Client: How does a binder grip a surface where greasy side chains lie among charges of both signs? My target is an HNH endonuclease from Gammaproteobacteria.

Target sequence: MINEPTTQKIKRPTSKKTLNELREIATSQTSEKLELKEKLQVIQYRSEAIKIYTKKRSKGYCEGCNEPAPFNTKSGPYLEVHHLTRLADGGADTPENVIALCPTCHRRVHYSTDKNTYNLTLINKAKDIEIKLQHTLDN

Starting minibinder, 83 residues: SALDRIRRKLKRARRSSFRSIRRSLKRYIRSAAARAAGGSEIYLALAVFLEDELDEALETTEHGEDPRLEDIFEDLEKLVAKQ

Consultant: It has to cover the hydrophobic parts while leaving polar groups with partners or water. Here binder helix 3 lies against target L36, L40, I43 and L87, while helix 4 brings acidic residues to target R86. Structures and outcomes alike are computed, with no assay behind them. Each mutant is built on and compared with the incumbent, the best design so far.

Client: What does E74D in helix 4 do?

Consultant: It is predicted to be harmless, and the incumbent stays. The shorter aspartate loses the salt bridge to target R86, suggesting that this pairing is dispensable while other acids surround the arginine.

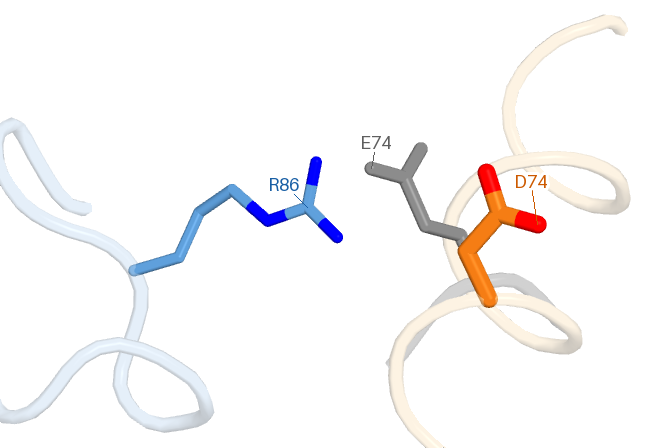
E74D beside target R86, with the old side chain gray, the new one orange and target residues blue. Only one of the repeated predictions is pictured each time, with dashes for its possible hydrogen bonds; some don't hold up in repeat predictions, and the text doesn't count them.

Client: And D52E in helix 3?

Consultant: The replacement is predicted to be tolerated, but is not kept. Glutamate retains the salt bridge to target K51 and adds a hydrogen bond to target S47. It also approaches target E48, where repulsion may cancel the gain.

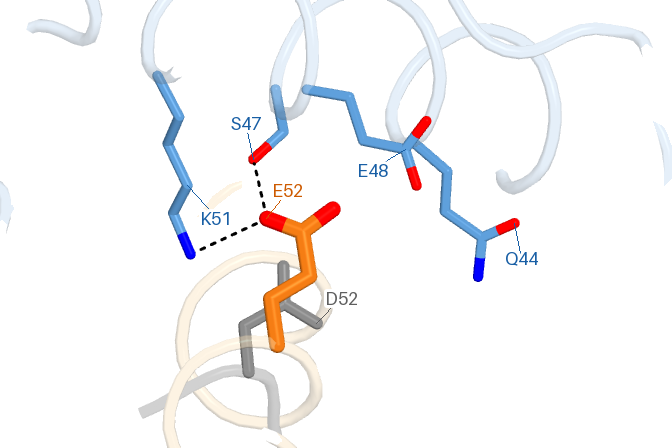
D52E with target Q44, S47, E48 and K51.

Client: What about L44V, D52W and E53F together, all in helix 3?

Consultant: They are predicted to be severely damaging. In the incumbent, L44 nestles against target L36, L40 and I43, D52 pairs with target K51, and E53 grazes target V81. The mutant cannot be placed reliably, so its contacts are unknown. Lost packing, lost charge or aromatic bulk could each be responsible.

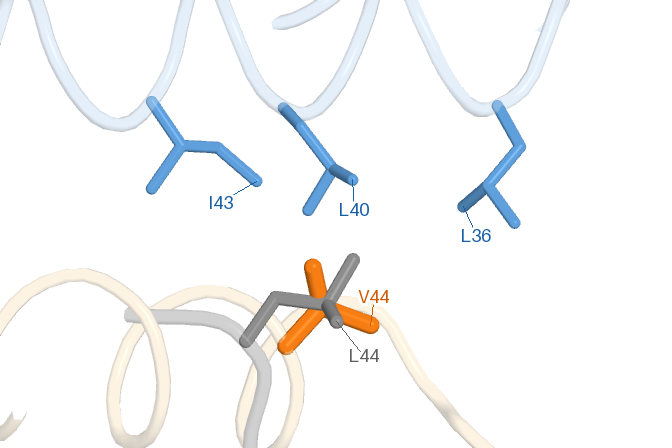
L44V with target L36, L40 and I43.

Client: How does E41N fare, in the same helix?

Consultant: It is predicted to be harmful. Glutamate forms a salt bridge with target R46, hydrogen-bonds to target T30 and touches target I43. With asparagine, the binder sits differently and this residue meets target L87. The long acid probably helps set the orientation.

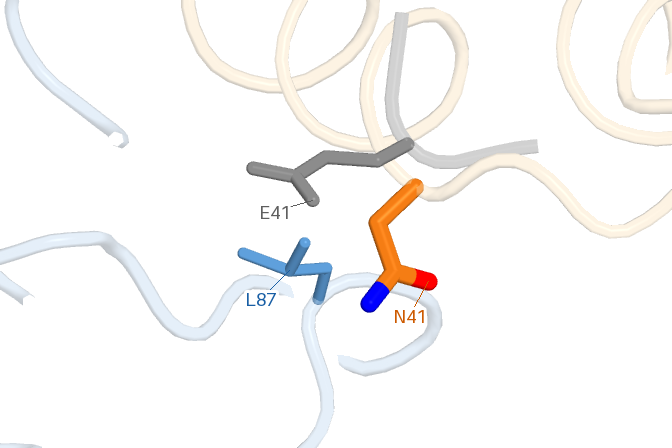
E41N near target L87, with the old binder laid onto the new pose.

Client: And R23L in helix 2, with A45I and L46E in helix 3?

Consultant: This trio is predicted to be neutral, so the incumbent stands. Position 23 has no lasting target contact either way. I45 gains packing against target I43, while E46 nearly loses leucine's hold on target L87 and A88. Those effects may offset each other.

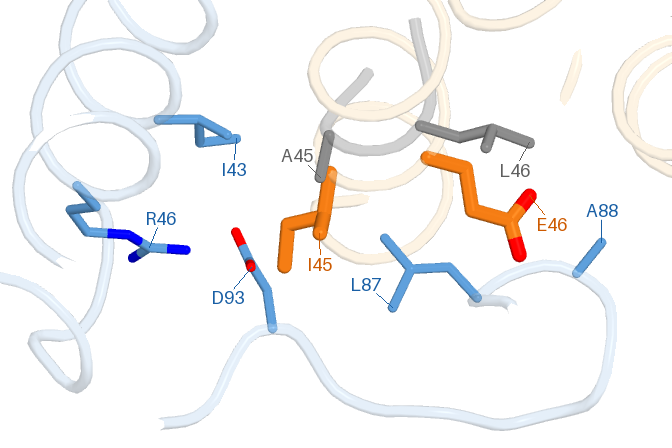
A45I and L46E with target I43, R46, L87, A88 and D93.

Client: What happens with D75Q in helix 4?

Consultant: It is predicted to be helpful, and this mutant becomes the incumbent. Aspartate pairs with target R86 and touches target A88. Glutamine gives up the salt bridge, rests against both residues and hydrogen-bonds to the A88 backbone. Its longer, neutral amide can donate as well as accept hydrogen bonds, which may suit this loop better than another charge.

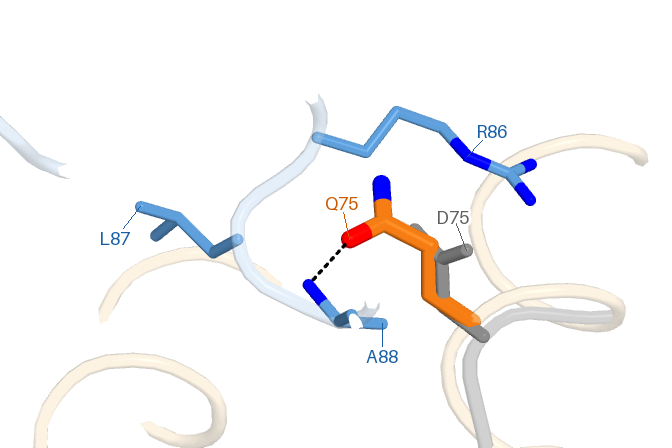
D75Q with target R86, L87 and A88.

Client: With Q75 in place, what about F49Y in helix 3?

Consultant: Tyrosine is predicted to be tolerated, without being adopted. Either ring lies against target H83 and L87, and the hydroxyl finds no evident partner.

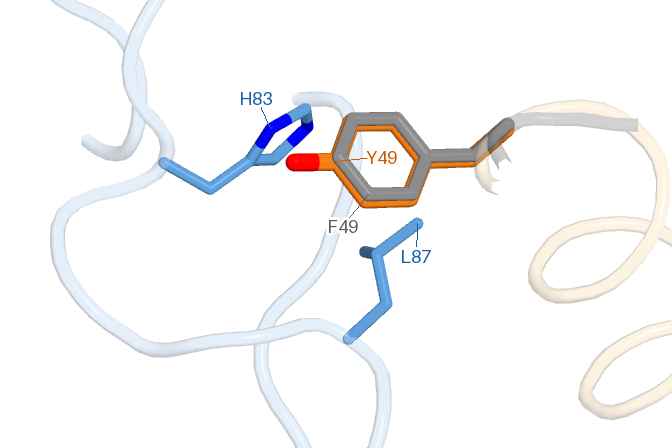
F49Y with target H83 and L87.

Client: And V48F next door?

Consultant: That is predicted to be harmless, leaving the incumbent in place. Phenylalanine touches target I43 and Q44 just as valine does. There seems to be room for bulk but little reward, and binder L44 loses touch with target L36.

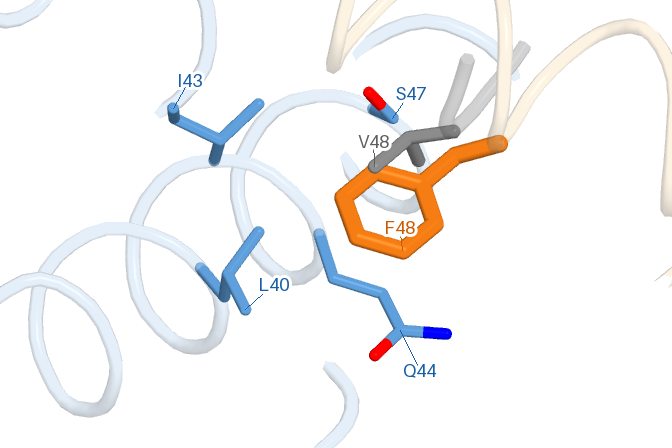
V48F with target L40, I43, Q44 and S47.

Client: What does F49N do?

Consultant: It is predicted to make no real difference, so F49 stays. Asparagine keeps the contact with target L87 but loses target H83. An aromatic ring is apparently optional here.

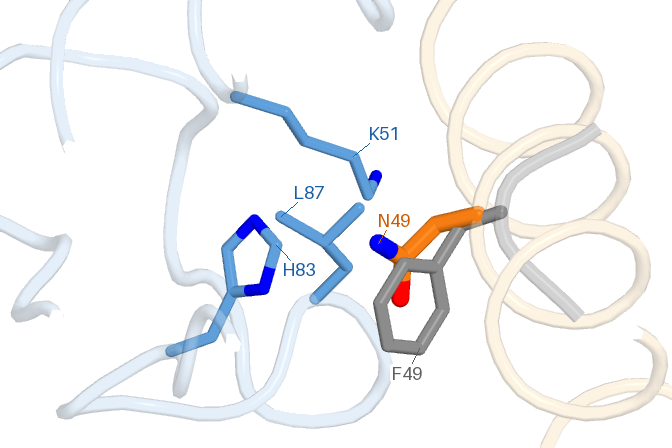
F49N with target K51, H83 and L87.

Client: How about F49Q, with E65F in the loop before helix 4 and K78S in that helix?

Consultant: Together they are predicted to be very harmful. Q49 still meets target H83 and L87. F65 loses glutamate's faint contact with target R107 and Y111. S78 gives up lysine's packing against target A88 and salt bridge to target D89. Since position 49 accepts asparagine, suspicion falls more on the other two, but neither is isolated.

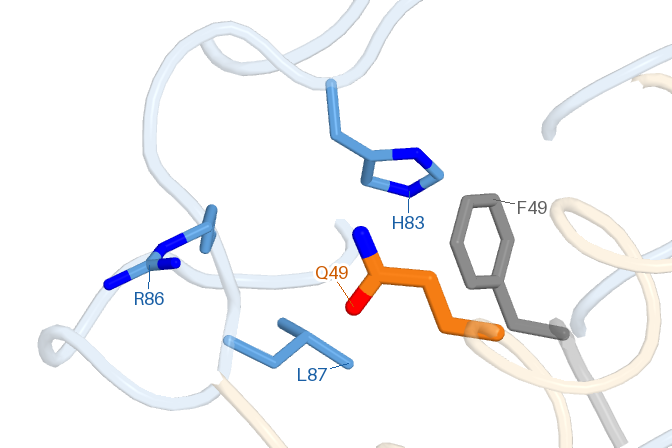
F49Q with target H83, R86 and L87.

Client: What about I42R in helix 3, with E70D and K78S in helix 4?

Consultant: The combination is predicted to be advantageous, and all three enter the incumbent. Neither I42 nor E70 has a stable target contact, whereas R42 hydrogen-bonds to the backbone of target A88, and D70 touches and hydrogen-bonds to target Y111. S78 loses the bridge to target D89 but removes a positive charge near target R86. Binder Q75 and K82 also gain hydrogen bonds to the backbone of target L87 and A88, respectively. Fuller bonding to that loop plausibly helps, though no single replacement can take the credit.

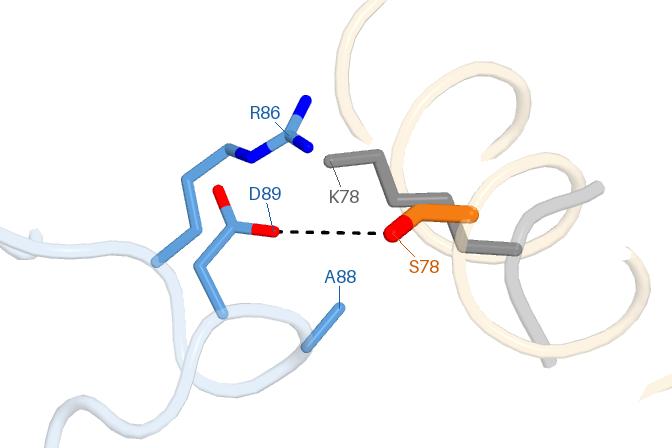
K78S with target R86, A88 and D89.

Client: From there, what does R42Y do?

Consultant: It is predicted to be highly damaging. Tyrosine bonds to the backbone of target L87 instead of A88, and the newly gained bonds from binder Q75 and K82 disappear. A rigid ring may disturb a network that flexible arginine accommodates.

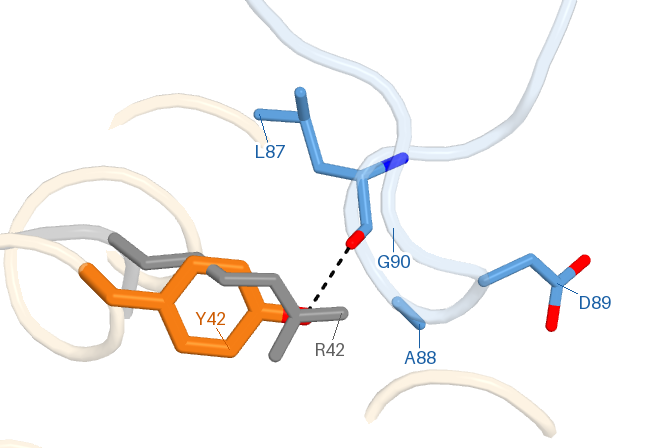
R42Y with target L87, A88, D89 and G90.

Client: And E65L, in the binder's loop?

Consultant: Leucine there is predicted to be harmful. Neither side chain holds a consistent target contact, so direct contacts do not explain it. Binder E56 loses a salt bridge to target K51 and binder D70 loses packing against target Y111, hinting at an indirect shift.

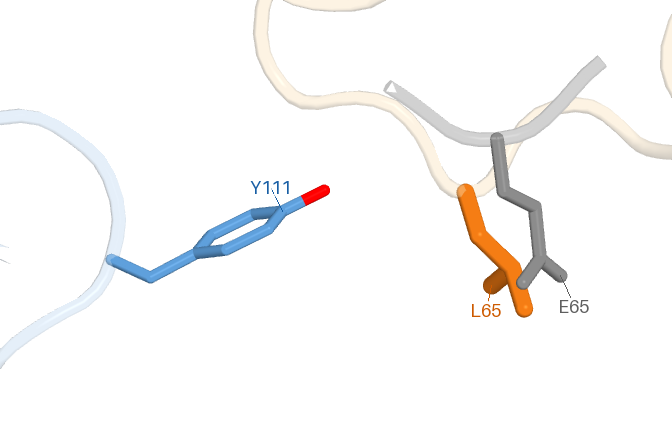
E65L with target Y111.

Client: What about D66Y beside it?

Consultant: This replacement is predicted to be damaging. D66 makes a backbone hydrogen bond with target Y111, which tyrosine only brushes. Aspartate often stabilizes the start of a helix, so it may help position helix 4.

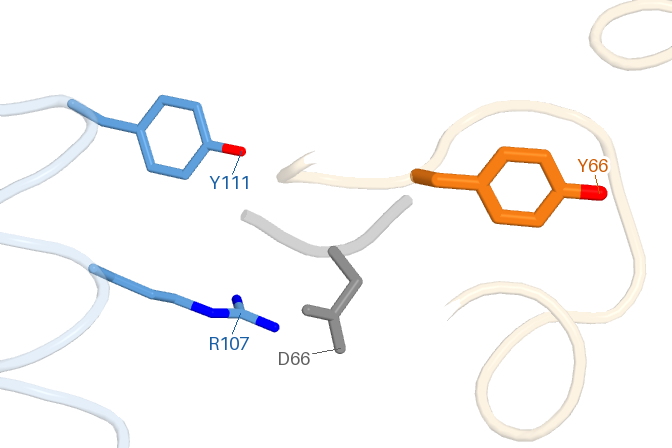
D66Y with target R107 and Y111.

Client: And L46I, D52S and E65L combined?

Consultant: The mutant is predicted to be harmful. I46 keeps target L87 but loses target A88, S52 trades the salt bridge to target K51 for a hydrogen bond, and L65 has no regular partner. E65L is unfavorable alone, so the other two need not be at fault.

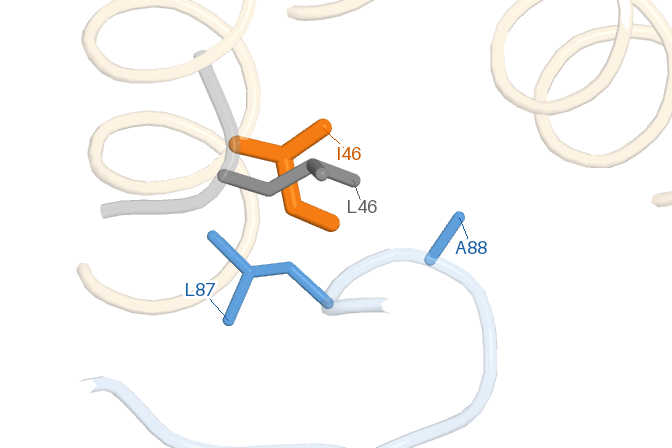
L46I with target L87 and A88.

Client: What does R30Y in helix 2 do?

Consultant: It is predicted to be damaging. Tyrosine reaches target L40, whereas arginine has no persistent contact. However, binder E56 loses its bridge to target K51, and binder K82 its bond to target A88. The added packing may come at the expense of those polar links.

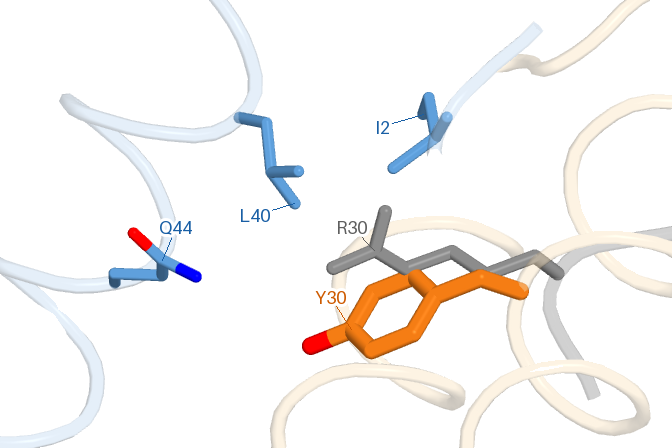
R30Y with target I2, L40 and Q44.

Client: Which design comes out best overall?

Consultant: The one carrying I42R, E70D, D75Q and K78S. It is predicted to be far better than the start, with a confidently modelled interface.

Final sequence: SALDRIRRKLKRARRSSFRSIRRSLKRYIRSAAARAAGGSERYLALAVFLEDELDEALETTEHGEDPRLDDIFEQLESLVAKQ

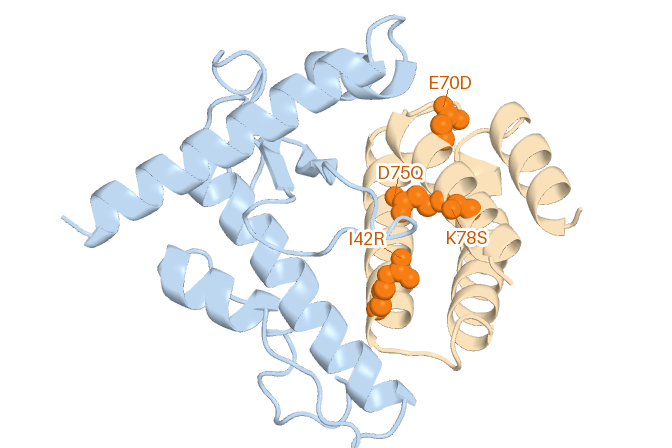
The final complex, with the target pale blue, the binder pale orange and side chains that differ from the start as orange spheres.

Client: So what does this target want from a binder?

Consultant: The predictions favor long polar side chains that hydrogen-bond to the backbone of target L87 and A88, as binder R42, Q75 and K82 do. They favor glutamate at 41 facing target R46. The best design also keeps L44 on the hydrophobic patch around target I43, acids at 52 and 56 by target K51, R68 by target E80, and D66, P67 and D70 around target Y111, though most of these are not tested singly.

Binder positions 48, 49 and 74 appear forgiving, and 52 accepts either acid. The predictions argue against asparagine at 41, tyrosine at 30, 42 or 66, hydrophobic residues at 65, and shrinking L44 while placing aromatics at 52 and 53.